Designing a minibinder against an Aureimonas DUF465 protein

The target is a DUF465 domain-containing protein from unclassified Aureimonas, with this sequence: MADQEQASLRLQAARLRQEHTDFDAAIDAMERMGCDRLQIQRMKKKKLAVKDRLQDVEDQIIPDISA

The starting minibinder has 94 residues: GEEEEEELSDEEEEFEFFLKSLVAFVNIAIRSYRRSVESGEDTEEAREELESMVRRIVEFFKGHAEKAGLDSEEFEERAREVARRKIEAVFEEQ

Folding the sequences together gives this model.
């Protein structure tokens, strides 16, 4: 059913938002602790990839703007 | 009696920062585990890899907590408990 697909997409988006937040917190911690810059850059690349996937998923969610 | 401990909020904030930061790393490791299982990789190898990553994360943050002057034994106990509960929740989804 279309409701199941939309519910699955919204769940995926919520999980991706949480993942993006986790990477943001991890990067902030690494910067404060003086971790290796190359390691920090790799985490930033992963964060960007998560954001790209989030936008892709959100593009498939039907907006609730009929009201 | 109560003992008054001044400026506990600064140490408490730093303790919470380390704990939240550790949780973020554990969540990332769990996501990697889920991808491995969903892609059909060996579940027991994936679980062992997750446990290994969590162990390293806990030791890393325990070391920094100790350098910061925090109670590293209390931090390790709470970090291990939080990580274990999160891992158990993930395993119950299977």
């Amino acid at each position: 059913m279309a409701d199941q697909e939309q519910a699955s997409l919204r769940l995926q988006a919520a999980r991706l938002r949480q993942e993006h937040t986790d990477f943001d917190a991890a990067i902030d911690a690494m910067e404060r602790m003086g971790c290796d810059r190359l390691q920090i850059q790799r985490m930033k690349k992963k964060k960007l990839a998560v954001k790209d996937r989030l936008q892709d998923v959100e593009d498939q969610i039907i907006p609730d703007i009929s009201a | 009696g109560e003992e008054e401990e001044e400026e506990l909020s600064d140490e408490e904030e730093e303790f919470e920062f380390f704990l939240k930061s550790l949780v973020a790393f554990v969540n990332i490791a769990i996501r990697s585990y889920r991808r491995s299982v969903e892609s059909g990789e060996d579940t027991e190898e994936a679980r062992e890899e997750l446990e290994s990553m969590v162990r390293r994360i806990v030791e890393f943050f325990k070391g920094h907590a100790e350098k910061a002057g925090l109670d590293s034994e209390e931090f390790e106990e709470r970090a291990r408990e939080v990580a274990r509960r999160k891992i158990e929740a993930v395993f119950e989804e299977q």

None of these binders has been made or tested, so all structures and binding effects are predictions.

What happens when the binder changes from R to N at position 31? The modelled interaction gets stronger, and this variant becomes the parent, the best design so far and the one that receives the next mutation. R31, in the binder's first helix, rests against target E19 and forms a salt bridge with it. N31 gives up the charge pairing but still touches E19. A shorter side chain may suit this spot better than a long, charged one.

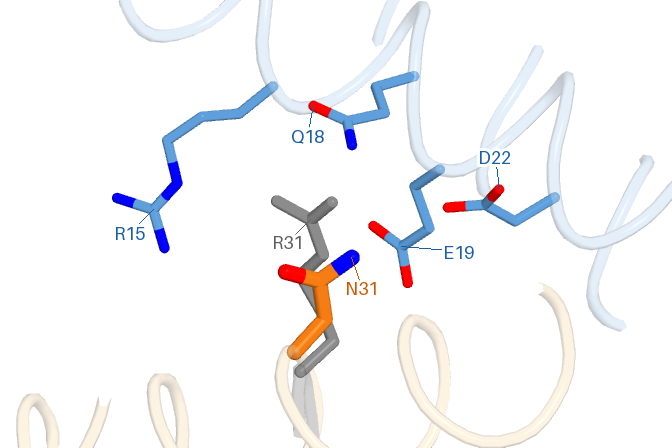
R to N at binder position 31 is shown with target R15, Q18, E19 and D22, with the old side chain in gray, the new one in orange and the target's residues in blue. Here and below, any dashes link polar atoms that lie close in one sampled model; the text counts only contacts that most of the models share.

What comes of pairing F to I at position 17 with H to K at position 64? The modelled interaction becomes much weaker, so the parent stays. In the parent, F17 of the first helix lies against target A29 and R32, and H64 of the second helix meets target M33. The variant cannot be placed on the target with confidence, so its contacts are unknown. Either lost ring could matter.

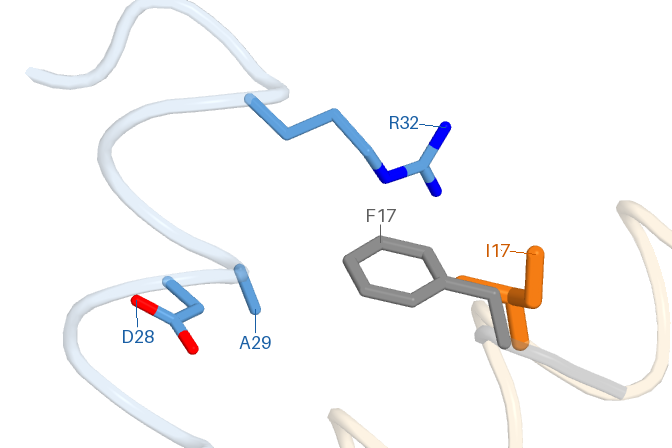
F to I at binder position 17 appears beside target D28, A29 and R32.

How does F to G at position 17 fare? It weakens the modelled interaction and is dropped. Glycine has no side chain to reach target A29 and R32, and it makes no lasting contact in their place. The cost may come from leaving that patch uncovered, from glycine's tendency to loosen a helix, or from both.

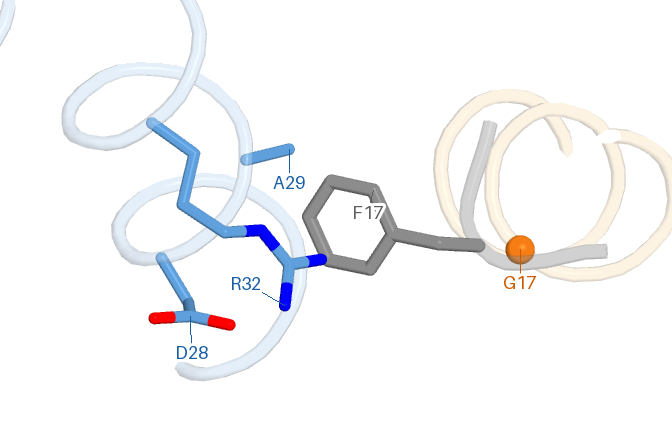
Target D28, A29 and R32 are drawn around F to G at binder position 17.

What does H to F at position 64 do? The result is a much weaker modelled interaction, and H64 is retained. The histidine touches target M33, while the phenylalanine touches both M33 and the loop residue C35. Elsewhere, binder A24 trades its contact with target D22 for one with A26. This suggests that the larger, less polar ring shifts how the binder sits. A new local contact need not help the complex as a whole.

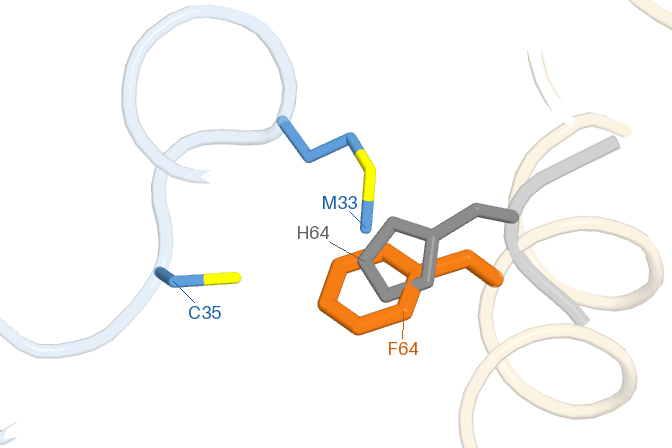
H to F at binder position 64 is shown near target M33 and C35.

What if F to I at position 18 comes together with F to L at position 60? The modelled interaction gets much weaker, and neither mutation is kept. Binder F18 and F60, from the first and second helices, both press on target M33, and F60 also reaches C35. Neither replacement stays in touch with the target, although both are hydrophobic. Target D22 also loses its contact with binder A24 and its hydrogen bond with binder N27. The disturbance seems to spread along the interface, but this round cannot assign it to either mutation.

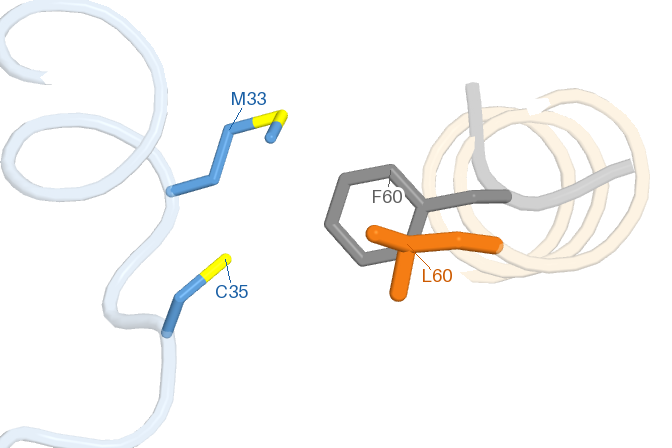
F to L at binder position 60 is drawn with target M33 and C35.

How does the design respond to F to A at position 17? Its modelled interaction is weaker, so the parent stands. Binder A17 does not hold the contacts that the ring makes with target A29 and R32. Because alanine is comfortable in a helix, flexibility alone is unlikely to explain the earlier glycine result. Both residues may simply be too small here.

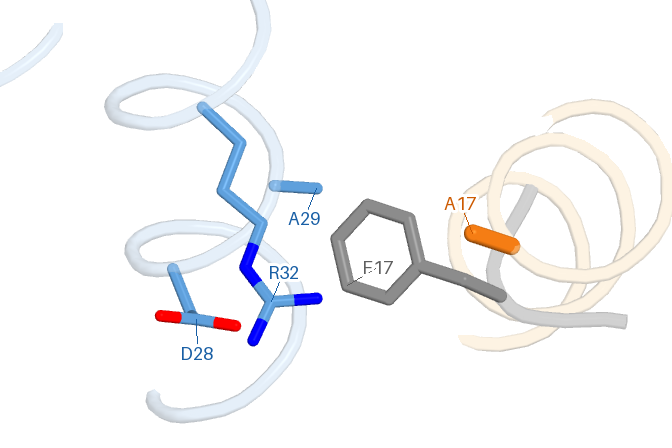
F to A at binder position 17 is seen with target D28, A29 and R32.

What is the effect of S to I at position 21? It makes the modelled interaction much weaker and is discarded. Binder S21, in the first helix, only grazes target A29, and with isoleucine no reliable arrangement of the complex emerges. A light contact does not always mean there is room to fill: the bulkier, branched side chain may hold the two helices apart.

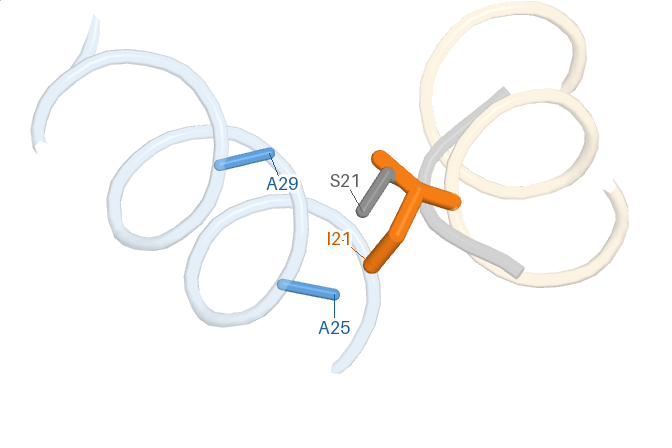
S to I at binder position 21 is shown next to target A25 and A29.

What follows from F to S at position 60? The modelled interaction stays about the same, and the parent keeps F60. The ring lies against target M33 and C35, whereas serine has no persistent contact with the target. Those contacts therefore look dispensable. This casts suspicion on position 18 in the earlier paired round, though serine and leucine need not behave alike at position 60.

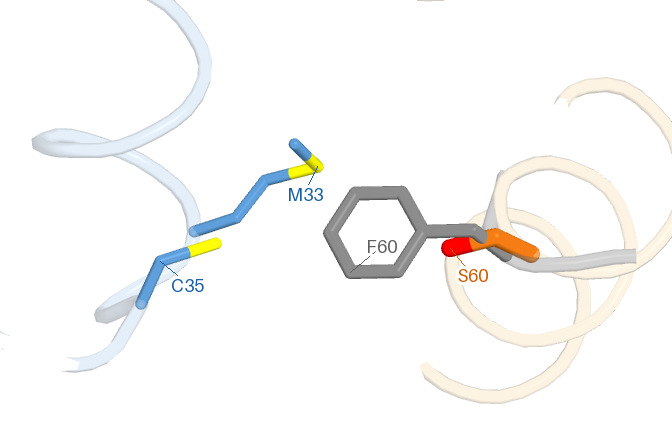
Target M33 and C35 accompany F to S at binder position 60.

Where do F to Y at position 17 and E to H at position 38 lead? They leave the modelled interaction essentially unchanged and are not carried forward. Binder Y17 preserves the ring's contacts with target A29 and R32, and adds hydrogen bonds to target D28 and the backbone of A29. Farther along the first helix, H38 loses the salt bridge that E38 makes with target R15. The hydrogen bond from binder N27 to target D22 also disappears. Gains and losses may cancel, or none may count for much.

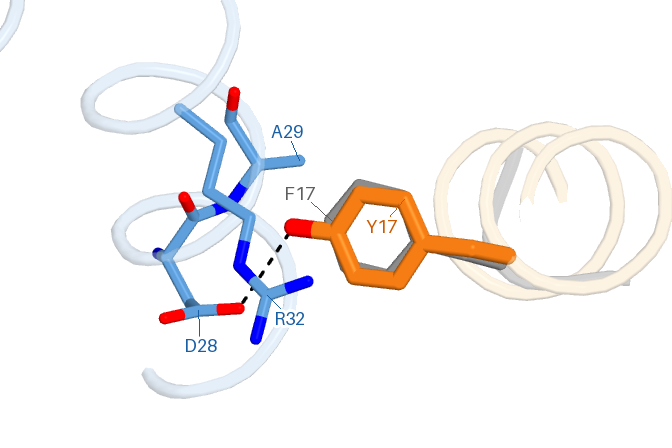
F to Y at binder position 17 is drawn beside target D28, A29 and R32.

What about E to R at position 2 along with V to I at position 82? There is little change in the modelled interaction, and the parent remains. Position 2 is in a loop at the start of the binder, and position 82 is in its third helix. Neither engages the target before or after mutation, which is consistent with even a charge reversal having no clear effect.

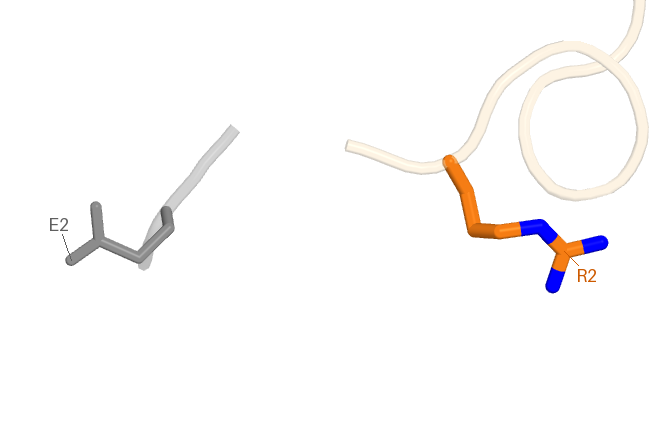
E to R at binder position 2 is shown with the old binder overlaid on the new pose and no target residue near enough to draw.

How do I to A at position 28 and R to W at position 35 work together? The modelled interaction ends up much weaker, and both are dropped. In the parent's first helix, I28 sits against target D22 and F23, while R35 forms a salt bridge with target E19 and lies near the similarly charged target R53. The variant has no dependable placement on the target. Removing hydrophobic bulk at one site or exchanging a charge for a large ring at the other could be responsible.

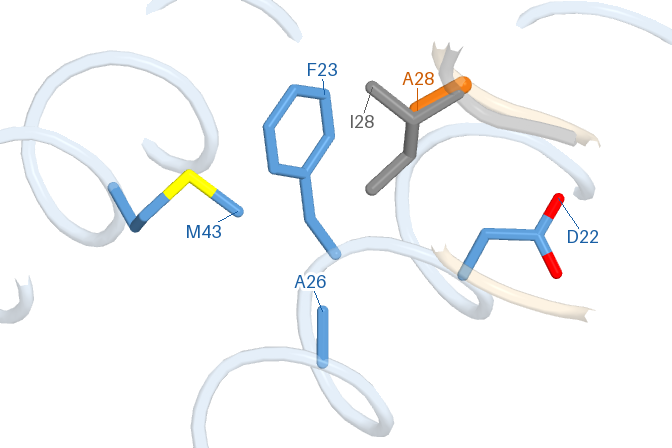
I to A at binder position 28 is shown with target D22, F23, A26 and M43, with the variant overlaid on the earlier design's pose.

What happens with E to F at position 3 and F to M at position 61? The modelled interaction grows stronger, and the new parent carries both alongside N31. Binder position 3 is in a loop and has no stable target contact with either side chain. At position 61, in the second helix, methionine touches target M33 just as phenylalanine does. Its flexible chain might fit there more easily, but the contacts do not explain the gain, and neither mutation is tried alone.

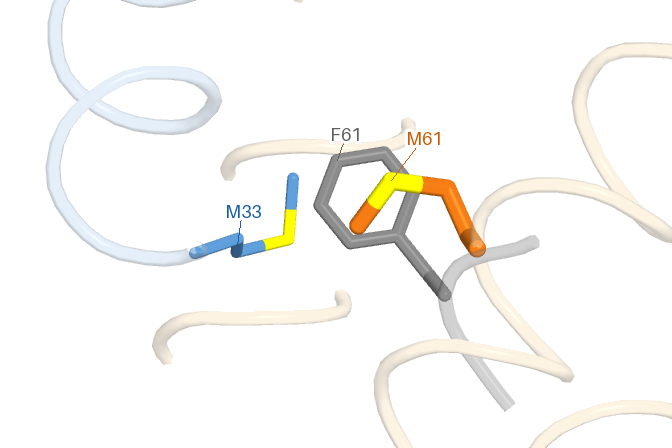
F to M at binder position 61 appears with target M33.

What does I to K at position 28 bring? A much weaker modelled interaction results, so I28 stays. The isoleucine nestles against target D22 and F23, while the lysine variant yields no trustworthy model of the complex. Lysine could in principle pair with the acidic D22. The outcome suggests that a hydrophobic surface against F23 matters more, and that a charge is costly to bury here.

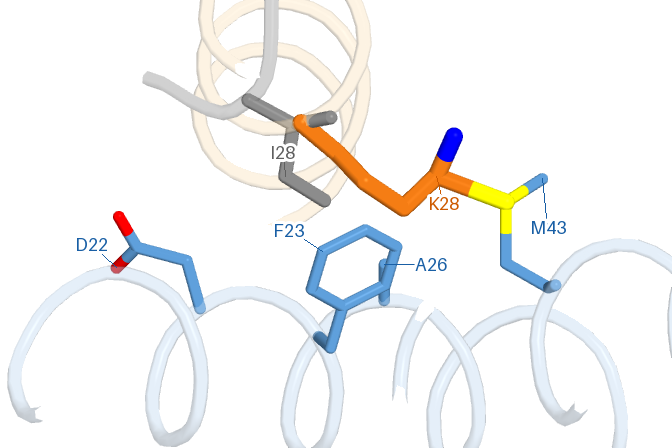
I to K at binder position 28 is drawn among target D22, F23, A26 and M43.

How does N to A at position 31 turn out? It strengthens the modelled interaction, and A31 joins F3 and M61 in the parent. Both asparagine and alanine touch target E19, so the partner is unchanged. The progression from arginine to asparagine to alanine suggests that a small side chain lets the helices settle together. Alanine's preference for helical structure may also help.

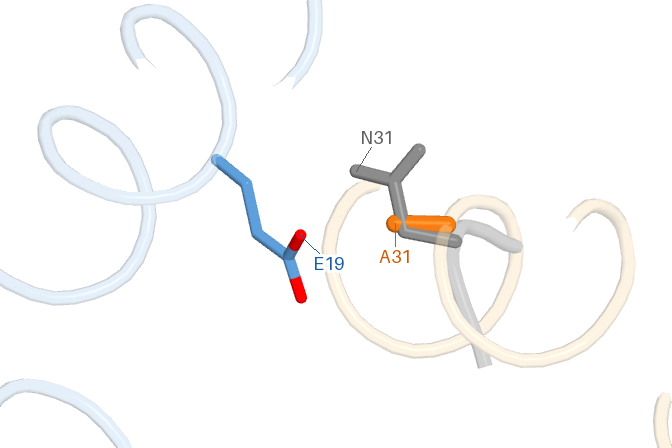
N to A at binder position 31 is shown beside target E19.

What is the result of F to T at position 17? The modelled interaction holds roughly steady, and the parent keeps F17. Threonine only brushes target R32, whereas the ring lies against both A29 and R32. An aromatic residue thus seems unnecessary in this parent. Threonine may supply just enough bulk compared with glycine and alanine, or the mutations adopted since those rounds may make the site more forgiving.

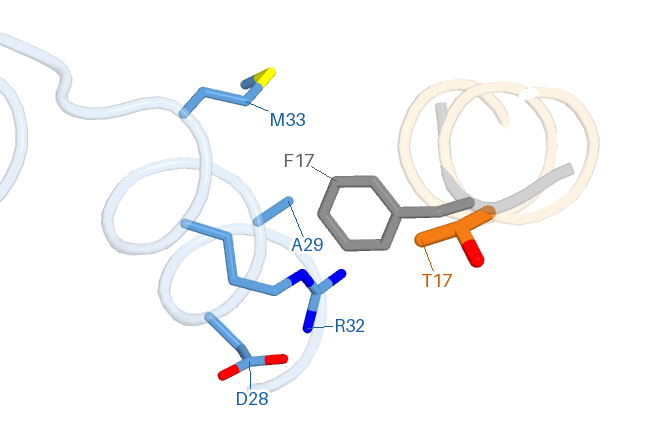
F to T at binder position 17 is seen near target D28, A29, R32 and M33.

What comes of E to Q at position 16? The modelled interaction is about as strong as before, and the mutation is not kept. This first-helix position neighbours binder F17, but neither glutamate nor glutamine makes a sustained contact with the target. That probably explains why removing the charge matters so little.

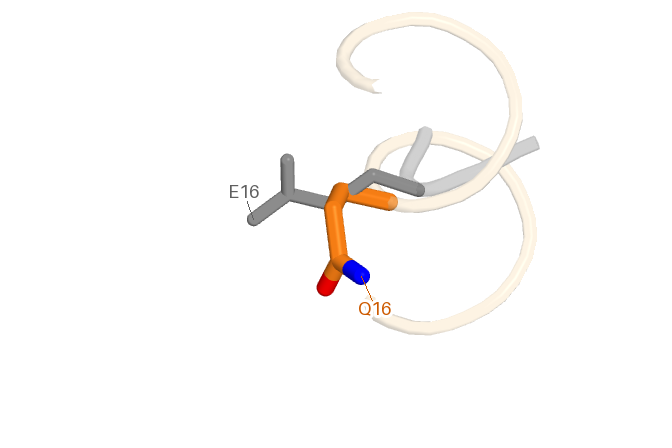
E to Q at binder position 16 is shown with no target residue close enough to include.

What if E to R at position 2 is combined with F to T at position 17? No clear change appears in the modelled interaction, so the parent stands. Binder position 2 remains out of contact, and T17 again only skims target R32 in place of the ring's contacts with A29 and R32. Binder S21 gains a hydrogen bond to target R32. Such a bond may be worth little if water can satisfy the same groups.

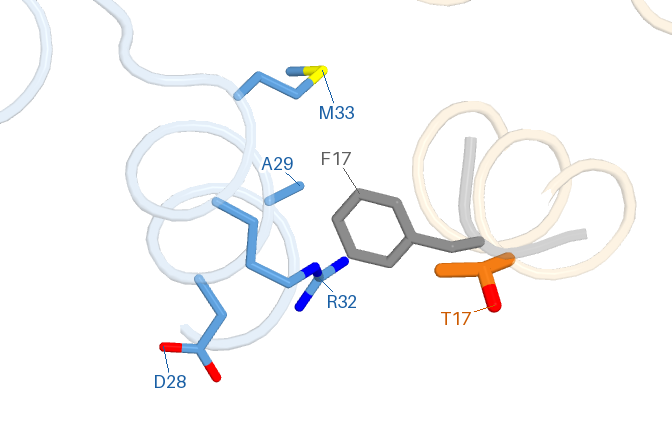
Target D28, A29, R32 and M33 are drawn with F to T at binder position 17.

How does A to I at position 31 fare? The modelled interaction turns much weaker, and A31 is retained. Both side chains touch target E19, so the contacts alone do not account for the difference. Isoleucine branches close to the backbone and may crowd a space that alanine fits. This reading agrees with the earlier gains as the side chain shrinks.

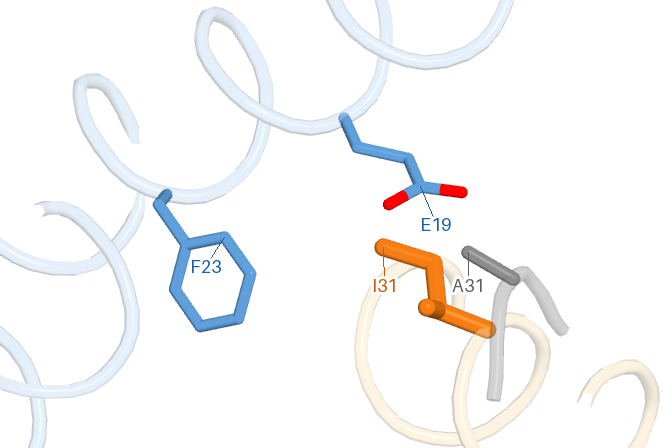
A to I at binder position 31 is shown with target E19 and F23.

What do F to L at position 25 and F to M at position 60 do together? They weaken the modelled interaction, and neither is adopted. Binder F25, in the first helix, spans target A26, M30 and M43, but leucine reaches only A26. Binder M60 loses the ring's contacts with target M33 and C35. Since serine is tolerated at position 60 in an earlier parent, the shorter reach at position 25 is the likelier cause, though no variant isolates it.

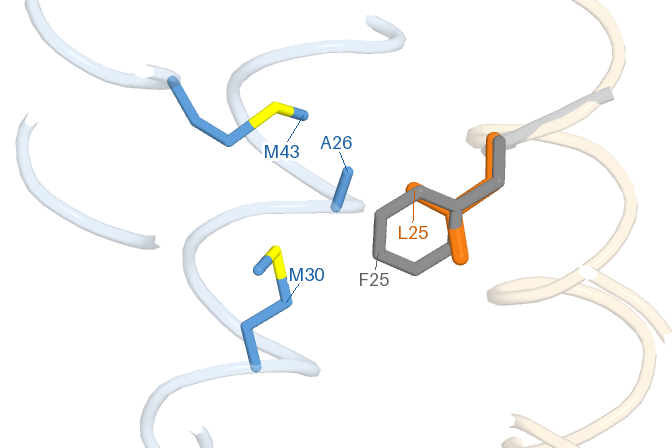
F to L at binder position 25 appears with target A26, M30 and M43.

The best design overall carries E to F at position 3, R to A at position 31 and F to M at position 61. Its modelled interaction is much stronger than the starting design's, and its interface is predicted with confidence. Its sequence is: GEFEEEELSDEEEEFEFFLKSLVAFVNIAIASYRRSVESGEDTEEAREELESMVRRIVEFMKGHAEKAGLDSEEFEERAREVARRKIEAVFEEQ

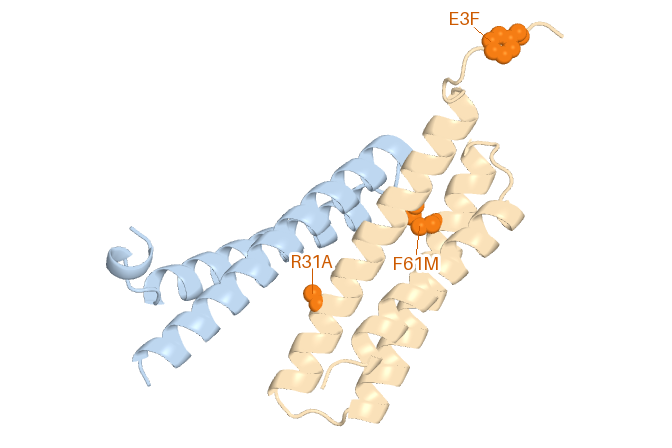
The whole final complex is shown with the target in pale blue, the binder in pale orange and the side chains that differ from the start as orange spheres.

Against this target, the predictions favor a binder helix that combines hydrophobic side chains with small ones where space seems tight. Binder I28 meets target D22 and F23, and binder F25 covers target A26, M30 and M43. Alanine is the best residue tried at position 31, opposite target E19, and serine does far better than isoleucine at position 21. Polar contacts accompany these, from binder N27, R35 and E38 to target D22, E19 and R15 respectively, although their individual value is not established.

Around target M33, the favored design places F18, F60, M61 and H64. Of these, F60 can give way to serine with little predicted effect, while the evidence for F18 and M61 comes only from paired mutations. Binder position 17, facing target A29 and R32, accepts phenylalanine or threonine, and apparently tyrosine. The predictions argue against glycine or alanine at position 17, isoleucine at 21 or 31, lysine at 28 and phenylalanine at 64, and, less directly, against giving up the rings at 18 and 25. Overall they favor side chains that fit the available space over the mere addition of a contact, hydrogen bond or salt bridge.